Researcher: A phenylalanine sits beside a proline in a loop of our target, a bacterial lipoyl-binding domain-containing protein. What does a nanobody need to fit the site around that ring?

The target sequence is: MRSTLKMPKVGDAVDEVVISEIQASIGAKITEGQTLFTVETDKTQVEVPAPFAGTVIEILIAVGDDVRTGAPTLVLEV

The starting nanobody is: QVQLVETGGGLVQPGGSLRLSCTASGFTFSTRVMTWYRQAPGKQRELVAVIASLYDFTNYTDSVRGRFTISRDNTKNMVYLQMNSLKPEDTAVYYCNVQDGDSWGQGTQVTVSS

Modeller: Every structure and binding outcome here is computed, and none is measured. Numbering runs sequentially along each chain, without an antibody scheme. The ring is target Phe52, initially touched by binder Val33 in CDR1, Phe57 in CDR2 and Gln99 in CDR3. Binder framework residue Leu47 rests against target Met1 and Val78.

Researcher: How does p.Asp100Gly in CDR3 fare?

Modeller: It underperforms the starting design in silico. Binder Asp100 only grazes target Ala53, yet the glycine candidate cannot be placed reliably. That contact explains little; glycine may loosen the loop.

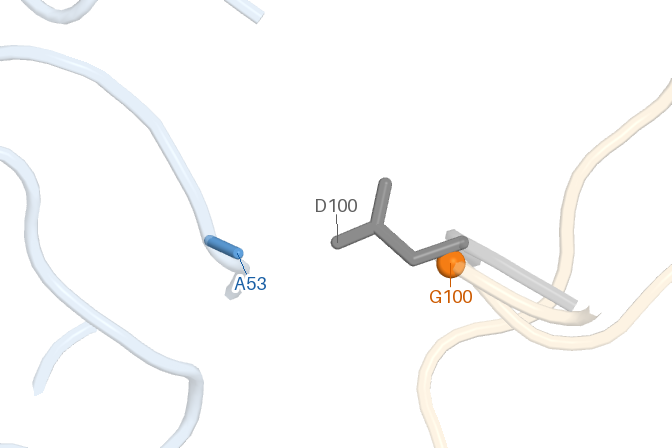
The p.Asp100Gly swap near target Ala53, with the old side chain gray, the new residue orange and the target blue. Dashes in these pictures mark polar contacts in a single prediction; the description keeps to bonds found in a majority of the models.

Researcher: And p.Asn59Phe in CDR2?

Modeller: It is predicted to weaken binding. Binder Asn59 lies against target Met1 and Ser3, hydrogen bonding to Ser3 and the Arg2 backbone. With phenylalanine the pose is uncertain, perhaps because the ring is too bulky beside this strand.

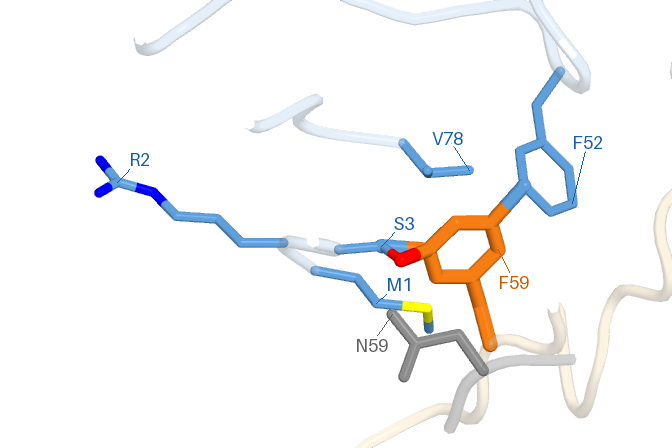
The p.Asn59Phe swap with target Met1, Arg2 and Ser3.

Researcher: What about p.Val33Tyr in CDR1?

Modeller: That candidate is a poorer predicted binder. Binder Val33 nestles against target Glu32 and Phe52, whereas tyrosine yields no dependable complex. The space may suit only a compact side chain.

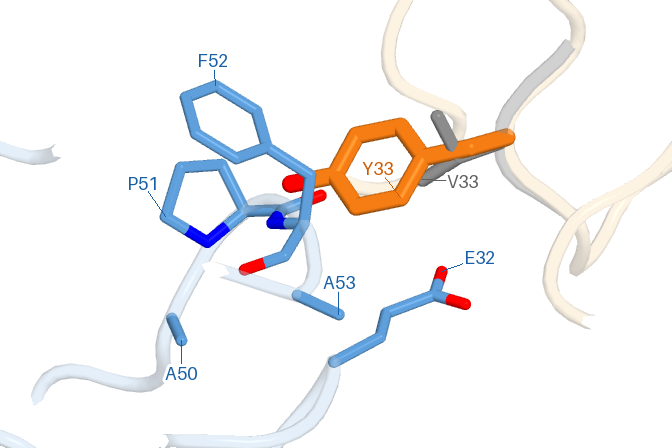
The p.Val33Tyr candidate laid onto the earlier pose, beside target Glu32 and Phe52.

Researcher: What does p.Gln99Met do in CDR3?

Modeller: It is expected to reduce affinity, so the starting design remains the current lead. Binder Gln99 touches target Phe52 and Ala53 and hydrogen bonds to the Ala53 backbone. Methionine's side chain cannot donate that bond, which may be why no convincing pose emerges.

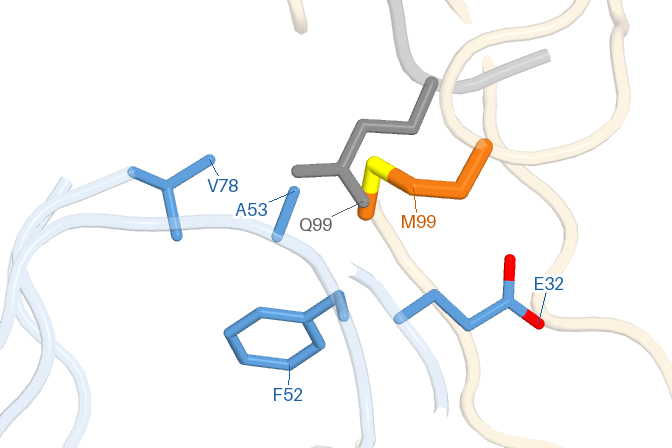
The p.Gln99Met swap with target Phe52 and Ala53.

Researcher: And p.Val50Ile in CDR2?

Modeller: It outperforms the starting design in silico and becomes the current lead. Binder Val50 merely brushes target Met1, while isoleucine, one carbon larger, reaches target Phe52. Better hydrophobic packing plausibly outweighs two losses: binder Tyr55 leaves target Leu5, and binder Gln99 leaves target Phe52.

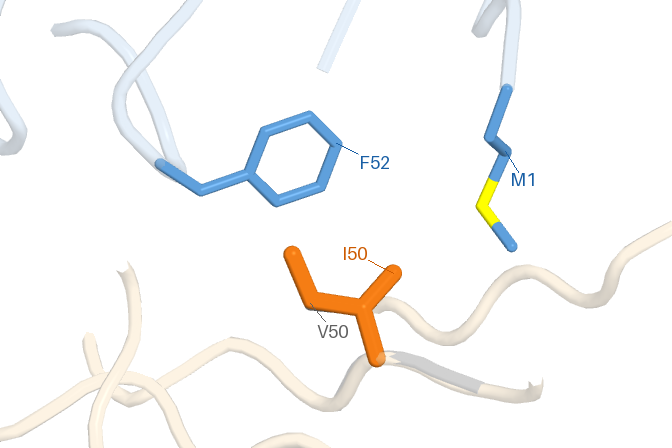
The p.Val50Ile swap with target Met1 and Phe52.

Researcher: How does p.Ala52Ile, also in CDR2, compare?

Modeller: It is predicted to impair binding severely. Binder Ala52 sits against target Pro51, and the isoleucine candidate has no trustworthy placement. A methyl group probably fits where a branched chain cannot.

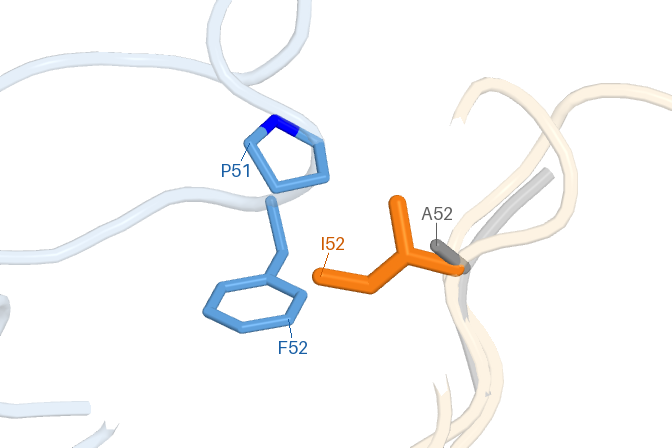
The p.Ala52Ile candidate laid onto the earlier pose, beside target Pro51 and Phe52.

Researcher: What happens with p.Asn59Ile?

Modeller: Predicted binding is about unchanged, so the swap is not kept. Isoleucine trades asparagine's hydrogen bonds for packing against target Met1, Ser3 and Phe52. Binder Ile50 shifts from target Phe52 to Val78, while binder Leu54 gains target Pro51 and binder Tyr55 regains target Leu5. The added packing may offset the lost bonds.

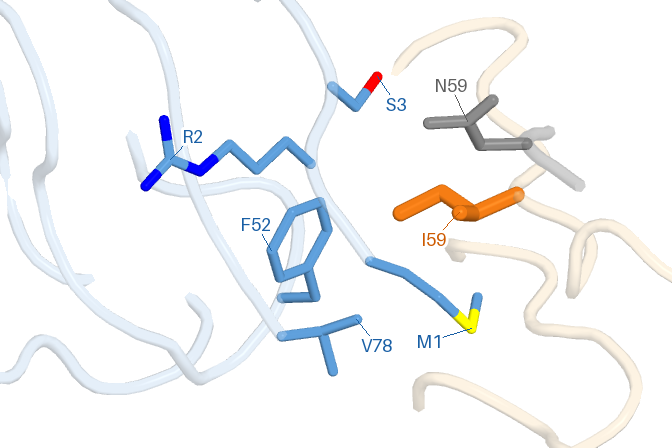
The p.Asn59Ile swap with target Met1, Arg2, Ser3 and Phe52.

Researcher: And p.Leu54Arg/p.Phe57Leu together in CDR2?

Modeller: The pair is predicted to strengthen binding and joins the current lead. Binder Leu54 touches target Glu32 and Pro49; arginine instead lies along Pro49 and Pro51. Binder Phe57 touches target Leu5 and Phe52; leucine moves to Pro51. Binder Tyr55 loses its contact with target Pro51 and its hydrogen bond to the Pro49 backbone. Aliphatic chains may fit the proline rings better, but neither swap can take the credit alone.

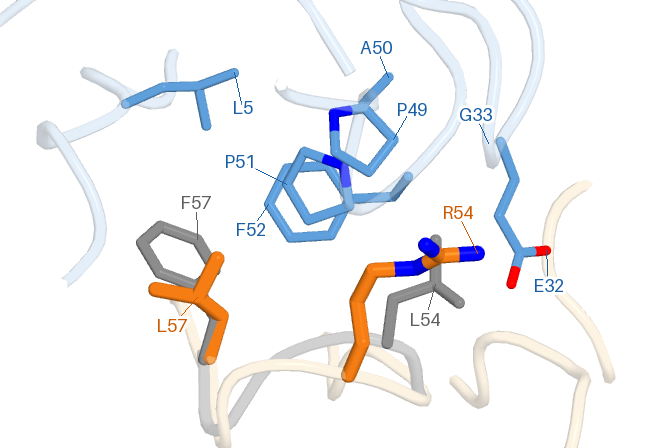
The p.Leu54Arg/p.Phe57Leu swaps with target Leu5, Glu32, Pro49, Pro51 and Phe52.

Researcher: What about p.Tyr55Leu in the same loop?

Modeller: It performs about like the current lead in silico and is not adopted. Binder Tyr55 by now touches only target Pro8, and leucine makes no lasting contact, so the ring seems dispensable here.

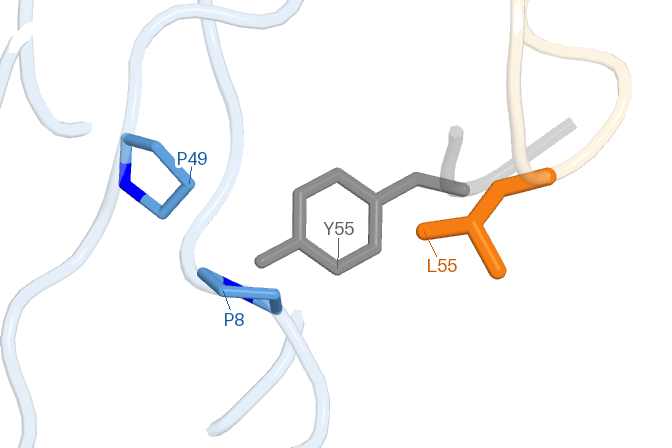
The p.Tyr55Leu swap with target Pro8 and Pro49.

Researcher: How does p.Arg54Leu/p.Asp56Gly fare?

Modeller: Expected affinity stays about level, and the current lead stands. Either side chain at binder position 54 contacts target Pro49 and Pro51, while neither residue at binder position 56 steadily engages the target. Arginine's charge may be unnecessary, though the paired swaps could mask each other.

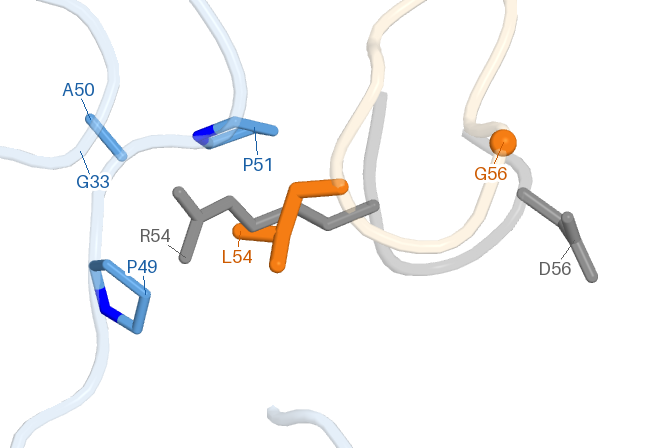
The p.Arg54Leu/p.Asp56Gly swaps with target Pro49 and Pro51.

Researcher: And the reversal p.Ile50Val?

Modeller: It underperforms in silico, so isoleucine stays. Both residues touch target Phe52 in this background, so the contacts alone do not explain the difference. Isoleucine may fill the space more completely, consistent with its earlier gain.

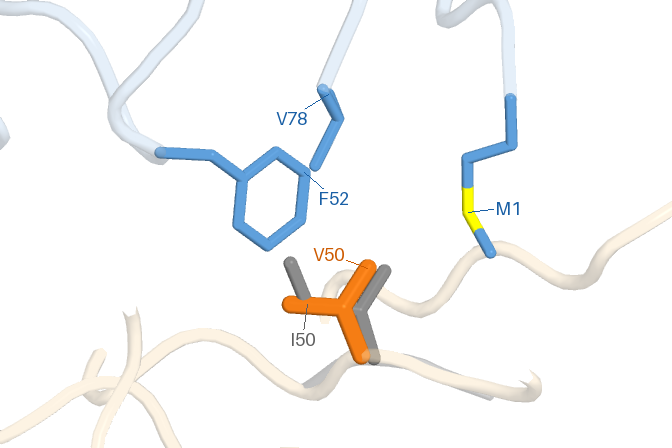
The p.Ile50Val swap with target Met1, Phe52 and Val78.

Researcher: What does p.Arg32His do in CDR1?

Modeller: It is expected to reduce affinity. Binder Arg32 only skims target Glu32, and histidine holds no steady contact. Losing a longer-range attraction between opposite charges is a possible cause, since histidine is mostly neutral.

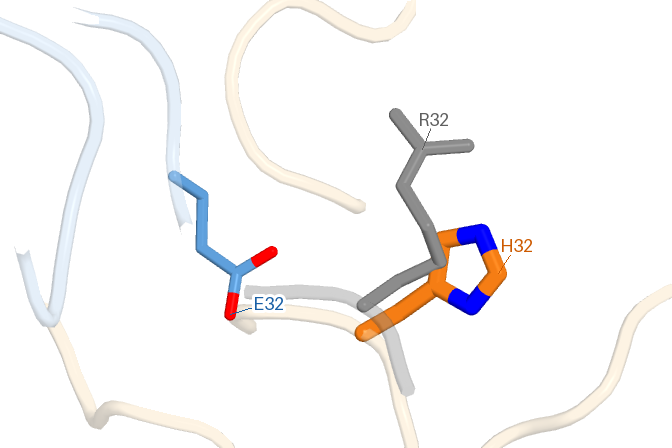
The p.Arg32His swap with target Glu32.

Researcher: What about p.Ile50Arg/p.Asp100Ala?

Modeller: This is a far poorer predicted binder, with no reliable pose. It replaces both binder Ile50, against target Phe52, and binder Asp100, at the fringe of target Ala53. Burying arginine in a hydrophobic patch could be costly, but the two effects cannot be separated.

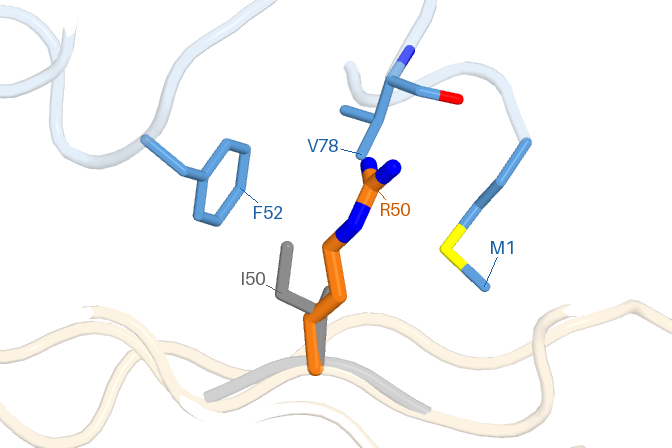
The p.Ile50Arg swap laid onto the earlier pose, beside target Met1, Phe52 and Val78.

Researcher: And p.Val33Ile?

Modeller: It is predicted to weaken binding greatly. Valine's fit against target Glu32 and Phe52 gives way to an uncertain complex. Together with the tyrosine result, this suggests there is little room for even one more carbon.

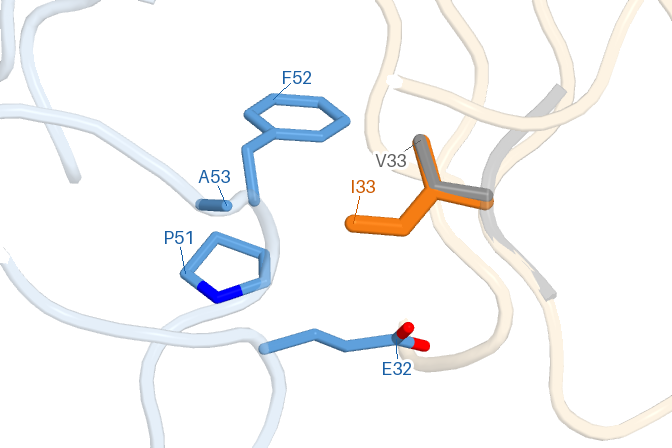
The p.Val33Ile swap with target Glu32, Pro51 and Phe52.

Researcher: How does p.Gln99Phe compare?

Modeller: It underperforms the current lead in silico. Phenylalanine touches target Ala53 and Val78 but loses glutamine's hydrogen bond to the Ala53 backbone. Binder Tyr55 recovers contacts with target Leu5 and Pro51 and its bond to the Pro49 backbone, without making up the difference. As with methionine, the missing glutamine bond is the likely cost.

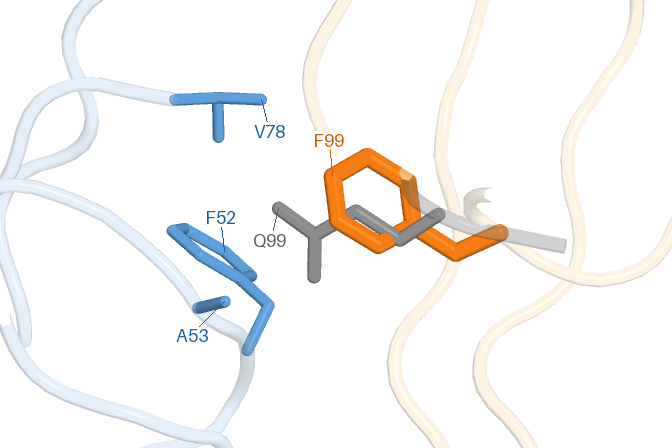
The p.Gln99Phe swap with target Phe52, Ala53 and Val78.

Researcher: What happens with p.Asn59Asp?

Modeller: It is expected to enhance affinity greatly and enters the current lead. Aspartate keeps the hydrogen bond to target Ser3 and packs against that residue, giving up asparagine's contact with Met1 and bond to the Arg2 backbone. Binder Ile50 and framework Thr61 now both touch target Met1. A carboxylate may accept serine's hydrogen bond more strongly, and nearby target Arg2 may favor its charge, though no salt bridge appears.

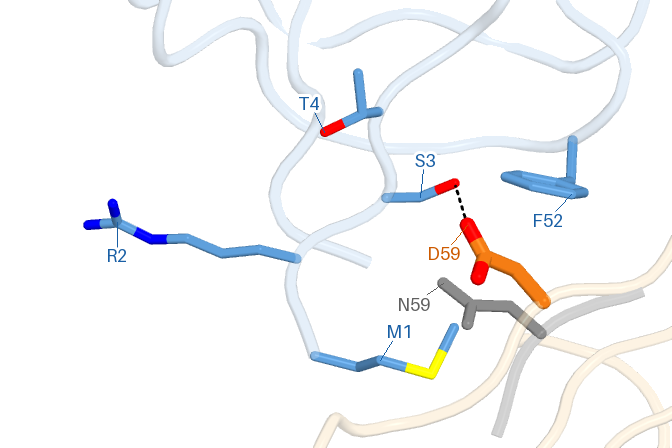
The p.Asn59Asp swap with target Met1, Arg2 and Ser3.

Researcher: And p.Ser53Thr/p.Leu57Ile in CDR2?

Modeller: Predicted binding hardly moves, and neither swap is kept. Threonine preserves the hydrogen bond from binder Ser53 to target Glu32. Binder Leu57 now touches target Pro51 and Phe52, whereas isoleucine touches only Pro51. Retaining a hydroxyl and an aliphatic chain appears sufficient.

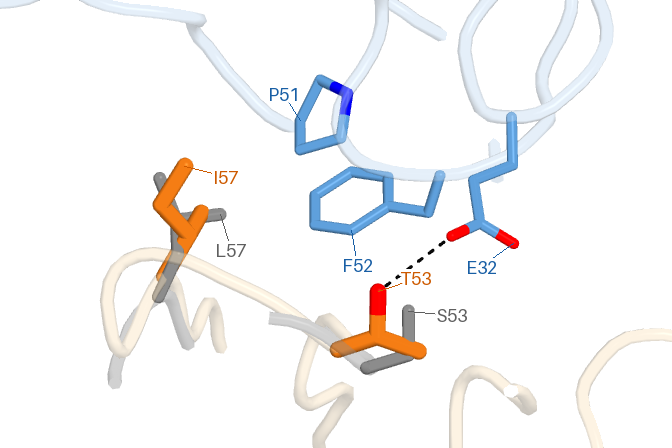
The p.Ser53Thr/p.Leu57Ile swaps with target Glu32, Pro51 and Phe52.

Researcher: What about p.Asp100Glu?

Modeller: It roughly ties the current lead in silico and is not adopted. Both acids make only glancing contact with target Ala53. Given the glycine result, charge or loop stiffness may matter more than side-chain length.

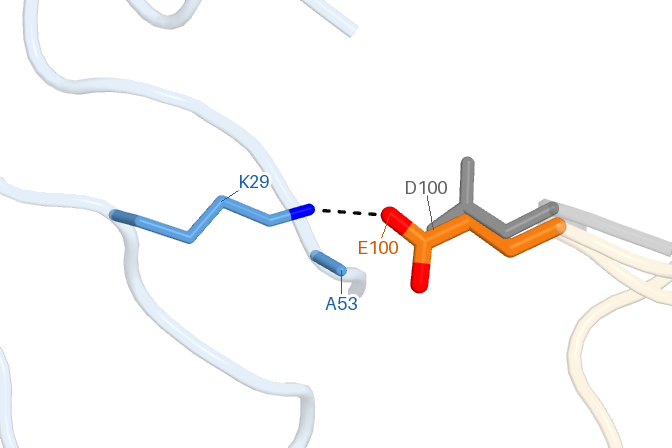
The p.Asp100Glu swap with target Lys29 and Ala53.

Researcher: Which design comes out best overall?

Modeller: The one carrying p.Val50Ile/p.Leu54Arg/p.Phe57Leu/p.Asn59Asp. It is a far better predicted binder than the start, with a confidently modelled interface.

Its sequence is: QVQLVETGGGLVQPGGSLRLSCTASGFTFSTRVMTWYRQAPGKQRELVAIIASRYDLTDYTDSVRGRFTISRDNTKNMVYLQMNSLKPEDTAVYYCNVQDGDSWGQGTQVTVSS

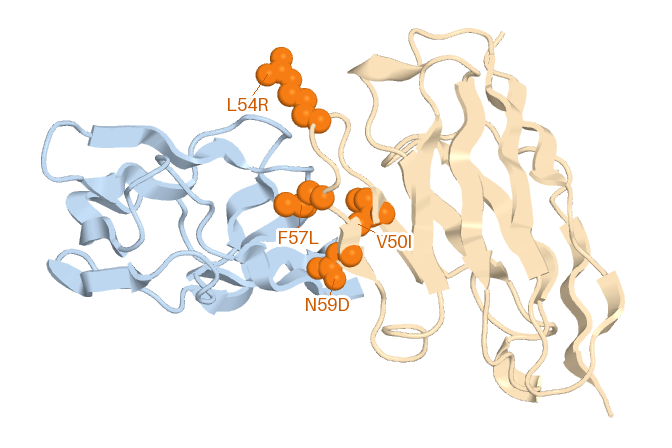
The final complex, with the target pale blue, the binder pale orange and side chains that differ from the start as orange spheres.

Researcher: So what does this target want from a binder?

Modeller: The predictions favor closely sized aliphatic side chains around target Pro51 and Phe52: binder Val33, Ile50 and Leu57 against the phenylalanine, with Ala52 and Leu57 against the proline. Binder Leu47, Ile50 and Thr61 cover target Met1, and Leu47 also reaches target Val78.

Around that patch, they favor polar partners: binder Asp59 for target Ser3, binder Gln99 for the target Ala53 backbone, and a hydroxyl at binder position 53 for target Glu32. They also favor keeping binder Arg32 and an acid at position 100, while positions 54 to 56 look more tolerant.

On the binder, they argue against enlarging Val33 or Ala52, shortening Ile50, putting phenylalanine at position 59, or making Gln99 hydrophobic. A charge at position 50 is also suspect, although that evidence comes from a paired swap.